# Designing a minibinder for an ABC-type amino acid transport substrate-binding protein

The target, from Actinomycetes: MRGLTGVAAAVLLLVTSCGWPRDAAGTLENVRDGVLRAGVTENPPWTVLPDDGEPSGAEPELVRRLADRLGARVEWHPGAESTLMPALKERTLDLVVGGLDATAPWTADASLTRPYLSTDEGDRVWAVPPGENGWQVEVEEFLLTLPDEELARLLEAS

The starting binder: GYREKAKKLMEKYPGDKELEQDAEDFLAFAEENPELSEEELDEIFKDFLEFIEKRSELWYRKKQ

Co-folded model of the target and the binder:
């Protein structure tokens, strides 16, 4: 994209409407009153993937609360990080959770939230599609305004 | 314009390294797209400046 000529300028104008992070895929609008496609990688105690049934642990519970807040149902997509993160870039997932660390090396595929919890093992973050700024703010508002007492209770119950 | 607005935002939330990185990414985009006017860049980045301001506000409130 960068440094292109006059034909690229016409294409760039179309892509500039989509190229700079401006919520080009409309993730927040699609999730609100719809479906939240949540990738989940197993990382006890944060996320637990049973043989059958829905994921459990502190983070799946928080994802369900976020979805409820938005009027959405959750569609769970279990997998390894290496499979789930590219799906954010491709816009086939809206969110990835699994006790992700703030230093995770997935910045080419995803945008990481600000840390919502600091632990001795690092800072916990969620991952969202890169450039979906309205969605990222919505997710961060949910996570960063969660009362510490409530988060602690969820972690104990997990 | 957008440069002054970004500077004021960084002064409001000093030490926010993600804010600083976001501002640097915008400058790189502007440099890589020299055909865009200042007015076009201001319109593109109006929403972005609001985004980074909201993120910094949420972060600073969490850290209190």
């Amino acid at each position: 994209m960068r440094g292109l000529t006059g034909v690229a300028a016409a294409v760039l104008l179309l892509v500039t409407s989509c190229g700079w992070p401006r919520d080009a895929a409309g993730t927040l609008e699609n999730v609100r009153d719809g479906v939240l496609r949540a990738g989940v990688t197993e990382n006890p105690p944060w996320t637990v993937l049973p043989d059958d049934g829905e994921p459990s642990g502190a983070e799946p519970e928080l994802v369900r609360r976020l979805a409820d807040r938005l009027g959405a149902r959750v569609e769970w997509h279990p997998g390894a990080e290496s499979t789930l993160m590219p799906a954010l870039k491709e816009r086939t997932l809206d969110l990835v959770v699994g006790g992700l660390d703030a230093t995770a090396p997935w910045t080419a595929d995803a945008s990481l939230t600000r840390p919502y919890l600091s632990t001795d093992e690092g800072d916990r973050v969620w991952a969202v599609p890169p450039g979906e700024n309205g969605w990222q703010v919505e997710v961060e508002e949910f996570l960063l305004t969660l009362p510490d007492e409530e988060l602690a209770r969820l972690l104990e119950a997990s | 314009g957008y440069r002054e607005k970004a500077k004021k935002l960084m002064e409001k939330y000093p030490g926010d390294k993600e804010l600083e990185q976001d501002a640097e990414d915008f400058l790189a985009f502007a440099e890589e797209n020299p055909e865009l006017s200042e007015e076009e860049l201001d319109e593109i980045f109006k929403d972005f400046l609001e985004f980074i301001e909201k993120r910094s506000e949420l972060w600073y409130r969490k850290k209190q």

All structures here are predicted, and every verdict on binding is computed from them rather than measured.

## The binder's second and third helices

What does E24N do to the binder?

It is predicted to be harmless, with no real gain. Neither side chain at this helix 2 position keeps contact with the target, though binder I44 trades target W20 for V11 and binder D25 settles against W20. The starting design remains the parent sequence, the best so far, against which each candidate is judged.

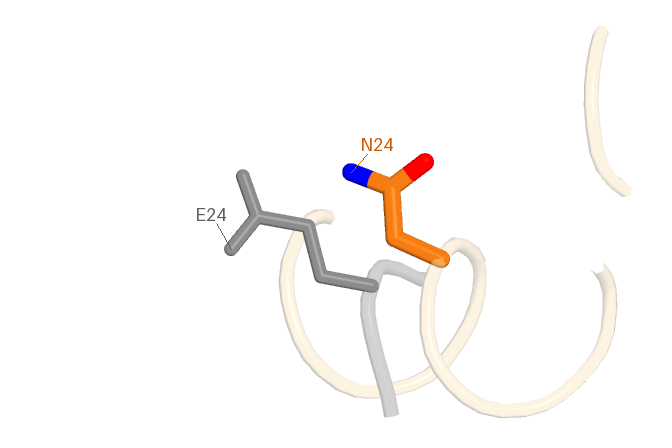
E24N, with no target residue near enough to draw; close-ups show old side chains in gray, new ones in orange and target residues in blue. Here and below, any dashes link polar atoms that lie close in one sampled model; the text follows the consensus of the predictions, so the two can differ.

How do F29Q, F45V, S56E and W59E fare together?

They rank far worse, and the candidate cannot be placed reliably on the target. In the parent sequence, F29 lies against target W20, and W59 against target R114 and P115. Swapping those rings for polar groups plausibly removes important nonpolar surface, though no single change can be blamed.

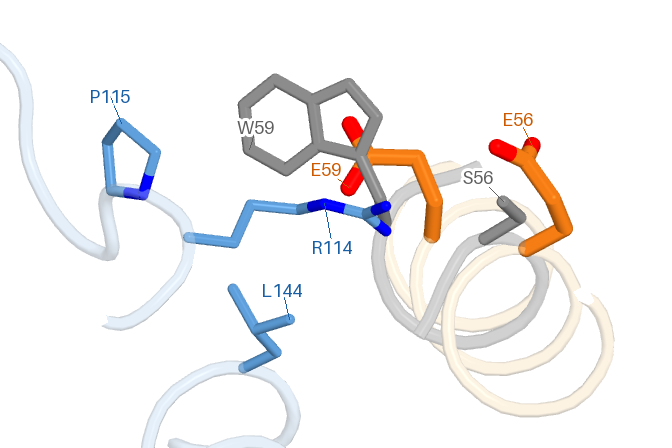
W59E and S56E with target R114, P115 and L144.

What about E32W, L36F, F45L and R55Y?

The predicted effect is strongly negative, and the binding mode becomes uncertain. Of these binder residues, only R55 has steady target contact, including a salt bridge to E140. Tyrosine lacks the charge to maintain it, which may explain the drop.

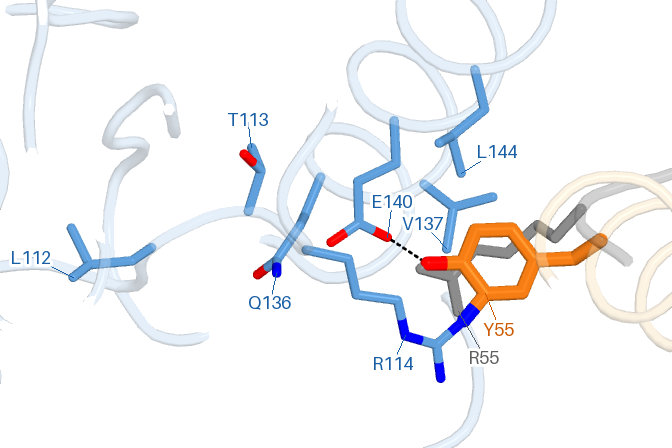
R55Y with target R114, Q136, V137 and E140.

What happens with D25E, F26Y, K54R and R55E?

This candidate is predicted to bind much more weakly and finds no dependable placement. R55E puts a negative charge where the binder paired with target E140, so repulsion is a likely contributor. F26Y and K54R also alter residues that rest on target W20 and V137, respectively.

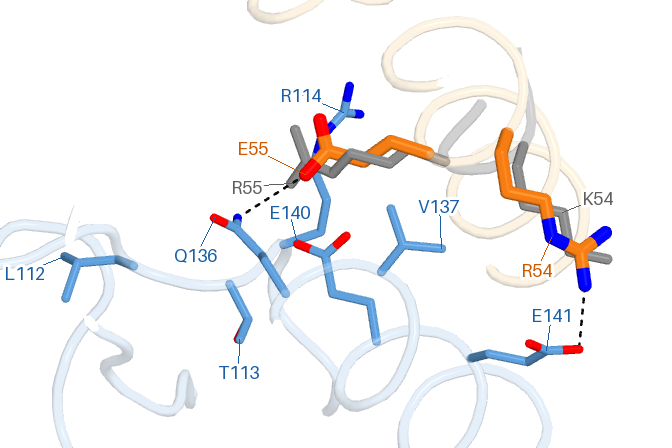
R55E and K54R with target R114, V137, E140 and E141.

How does D25E do when paired with I44L?

The pair ranks better and is carried into the parent sequence. The longer E25 in helix 2 grazes target C18 as well as W20, while position 44 in helix 3 exchanges its contact with target W20 for a light touch on V11. Such faint contacts do not explain the gain or show which change supplies it.

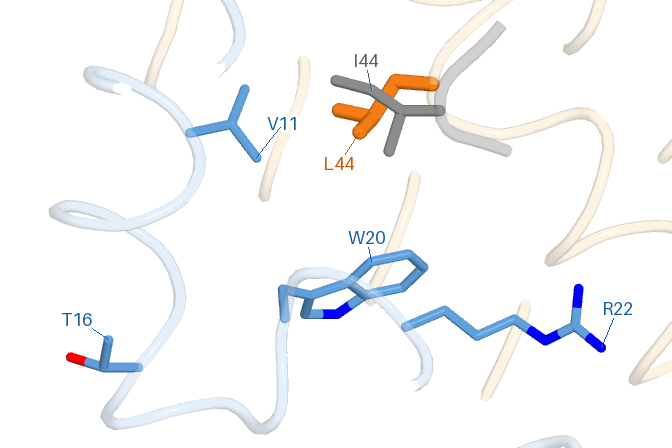
I44L with target V11, T16, W20 and R22.

## The binder's loops and the length of helix 3

Does P14A make a difference?

It is expected to hurt. Neither residue in this binder loop holds the target, yet binder F45 loses target W20 and binder R55 stops leaning on target R114. Proline restricts the backbone, so it may help position the helices indirectly.

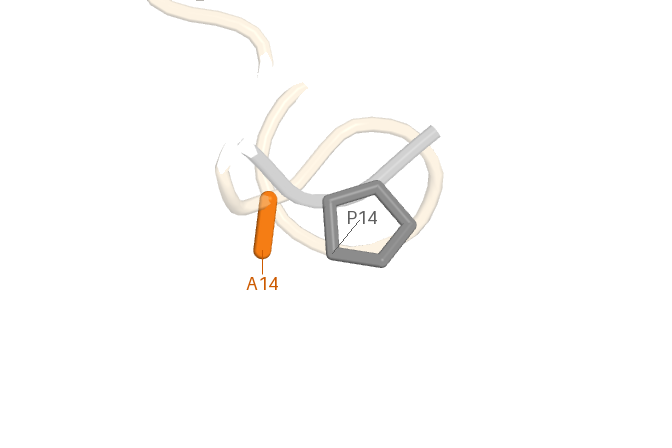
P14A, with the old binder overlaid on the new pose and no target residue close enough to show.

What comes of L19N, E35A, F45L and K62R?

The candidate ranks worse despite new hydrogen bonds, from binder N19 to target R114 and from binder R62 to the backbone of target Y116. Position 62 gives up its salt bridge to target D148, and L45 misses target W20, which F45 reached. Those losses may outweigh the additions.

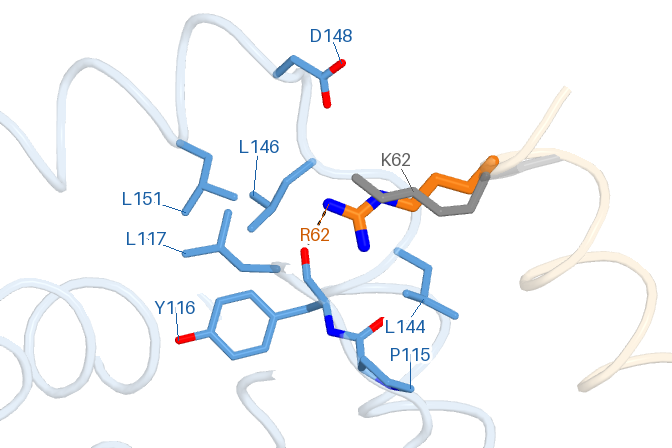
K62R with target Y116, L144 and D148.

How does the binder respond to E40F, F45I, S56W and K62F?

Weaker binding is predicted. The new F40 meets target V11, and F62 lies against target L144 and T145, but W56 only brushes target R114 and I45 falls short of target W20. Although binder D22 gains a salt bridge to target R22, those to target D148 and R114 disappear. Extra aromatic bulk seems a poor trade here.

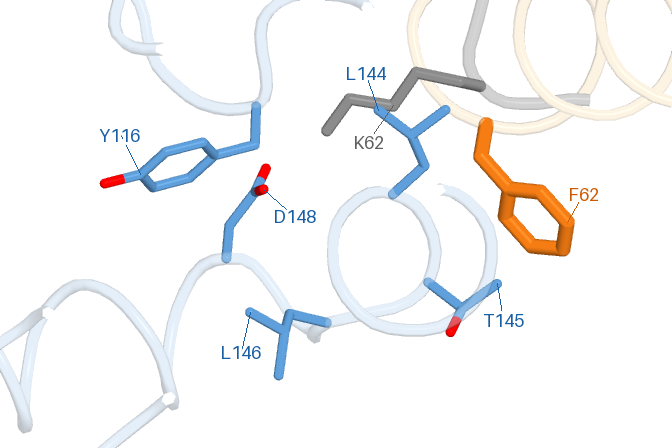
K62F with target L144, T145 and D148.

What is the effect of L44Q with S56V?

The predicted effect is negative. Binder Q44 rests on target W20 and hydrogen-bonds to its backbone, but binder F45 loses that tryptophan, perhaps displaced by the glutamine. V56, like the serine before it, only skims target R114.

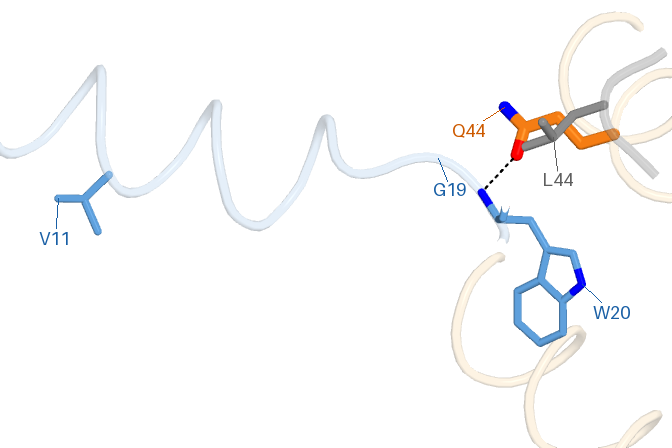
L44Q with target V11, G19 and W20.

## The face toward target R114 and N133 to E140

Where do E25D, E35D, F51A and R55D leave the design?

It ranks far worse, with no trustworthy arrangement on the target. Alanine cannot span the patch of target N133, Q136 and V137 that F51 covers, and aspartate at binder position 55 would face the like charge of target E140. Either could be costly.

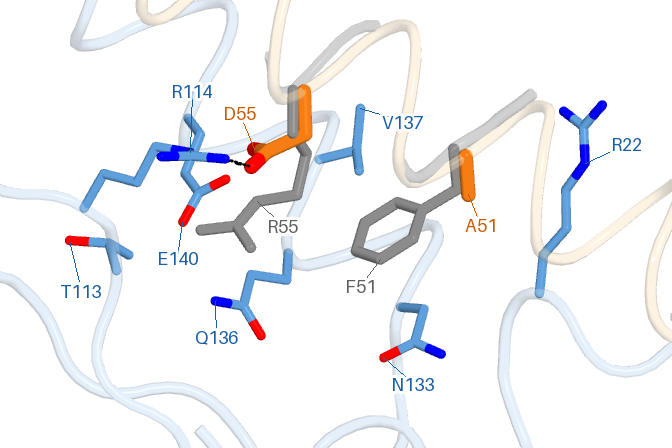
R55D and F51A with target N133, Q136, V137 and E140.

How about E35Y and F51M?

They are predicted to be very harmful. Binder loop position 35 stays clear of the target, while M51 keeps target N133 but loses Q136 and V137. A flexible chain probably covers this patch less well than a flat ring, although the tyrosine may share responsibility.

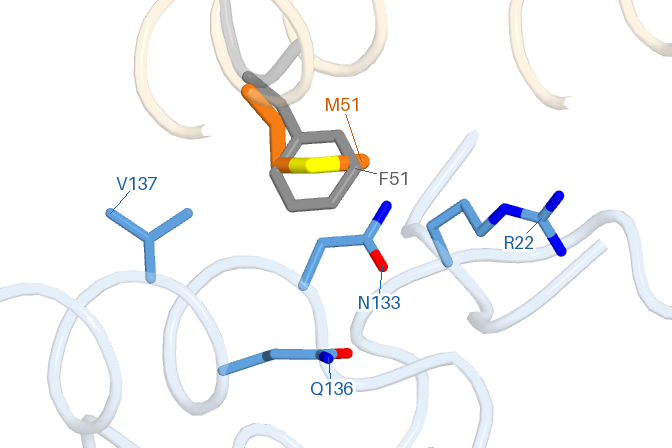
F51M with target R22, N133, Q136 and V137.

What does S56A do on its own?

It is predicted to make binding tighter and joins the parent sequence. Both side chains only brush target R114, so the contacts offer no explanation. Alanine favors a helix more than serine does and may steady the binder between R55 and W59.

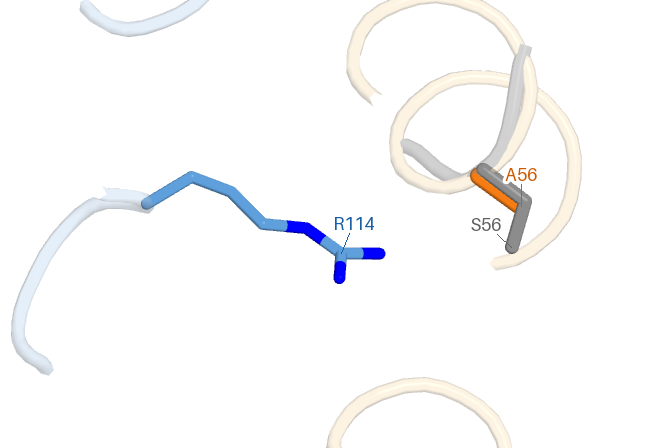
S56A with target R114.

## Around target P21, R114 and E141

How do L44S and K54M compare with the parent sequence?

They rank worse. Binder L44 now rests on target P21, a contact the small, polar serine loses, while M54 meets target V137 as lysine did. The binder also shifts, and its E25 loses a salt bridge to target R22. Nonpolar bulk at position 44 may help hold it in place.

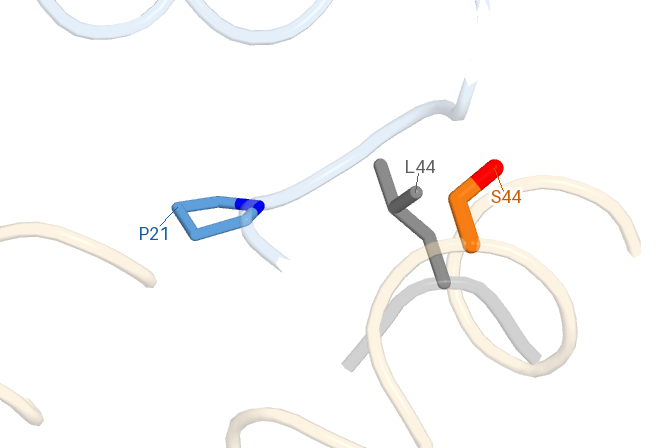
L44S with target P21.

What follows from D16W, E18W, E25D and F45V?

The set is expected to hurt badly, leaving the binder's position unresolved. Binder D16 forms a salt bridge with target R114 and binder E18 lies against it, and tryptophans cannot complement that positive charge. The other changes shorten side chains that reach target R22 and W20, so several losses may add up.

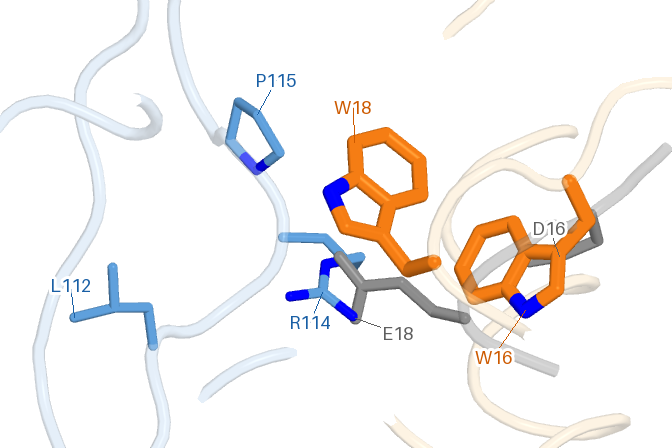
E18W and D16W with target L112, R114 and P115.

What do A23I, E24N, K46E and D47V do together?

They are predicted to be helpful, and all four enter the parent sequence. Only V47 touches the target, resting on P21, whose nonpolar ring should suit valine better than aspartate. The binder shifts, its F51 gaining target G134 and its R55 gaining target V137, while E25 loses target R22 and F45 loses target W20. No one change can be credited.

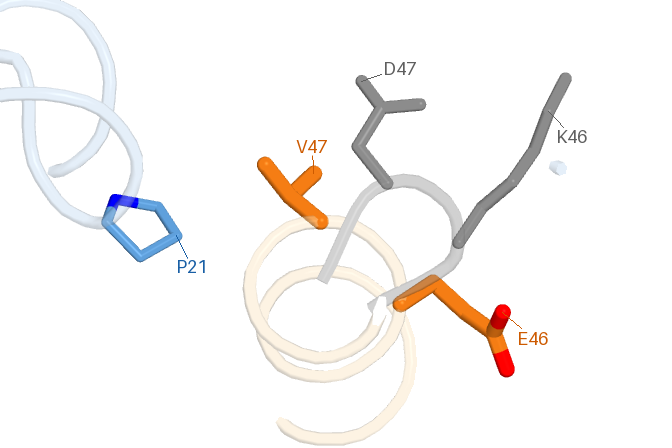
D47V and K46E with target P21.

How does L58R fare?

It is predicted to bind far more weakly, and no convincing placement emerges. Binder L58 sits against target E141, so a positive charge might look attractive. The result suggests that this spot needs leucine's compact nonpolar shape, and arginine might also repel the nearby binder K54, R55 and K62.

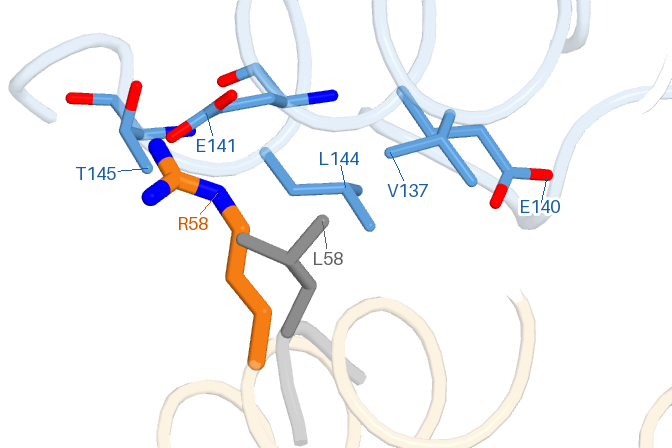
L58R, overlaid on the parent's pose, with target V137, E140, E141 and L144.

And what does F48Q do?

It ranks about the same and is not kept. Binder F48 lies against target P21, whereas Q48 meets target R22 and hydrogen-bonds to target D23 and N133. As the binder shifts, E25 regains target R22 and F45 regains target W20, but K54 loses its salt bridge to target E141. The exchanges appear to balance.

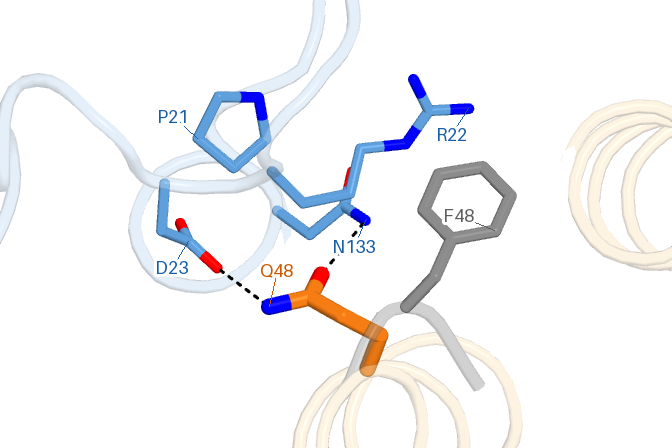
F48Q with target P21, R22, D23 and N133.

## The whole interface

The best design carries A23I, E24N, D25E, I44L, K46E, D47V and S56A. It ranks far better than the start, and its interface is predicted with confidence.

Its sequence: GYREKAKKLMEKYPGDKELEQDINEFLAFAEENPELSEEELDELFEVFLEFIEKRAELWYRKKQ

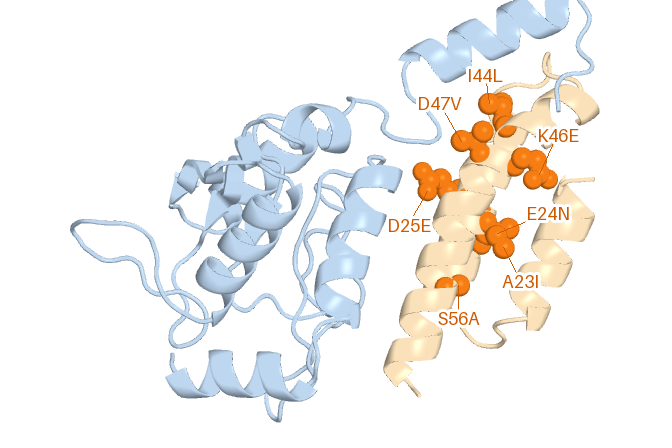
The final complex, with the target pale blue, the binder pale orange and side chains that differ from the start as orange spheres.

The predictions favor nonpolar cover for the target's N-terminal stretch: binder F26 and F29 on W20, L44 on L12 and V15, and V47 and F48 on P21, though position 48 also tolerates glutamine. Further along helix 3, they favor a ring at 51 over target N133, G134 and V137, leucine at 58 against target E141, tryptophan at 59 on target R114 and P115, and a small alanine at 56.

Complementary charges complete the modelled interface: binder D16 pairs with target R114, K54 with E141, R55 with E140 and K62 with D148.

The clearest changes to avoid, each tested alone, are arginine at binder position 58 and alanine in place of P14. Candidates with several changes also argue, less directly, against losing the ring at 51 or the positive charge at 55, and against trading salt bridges for aromatic bulk.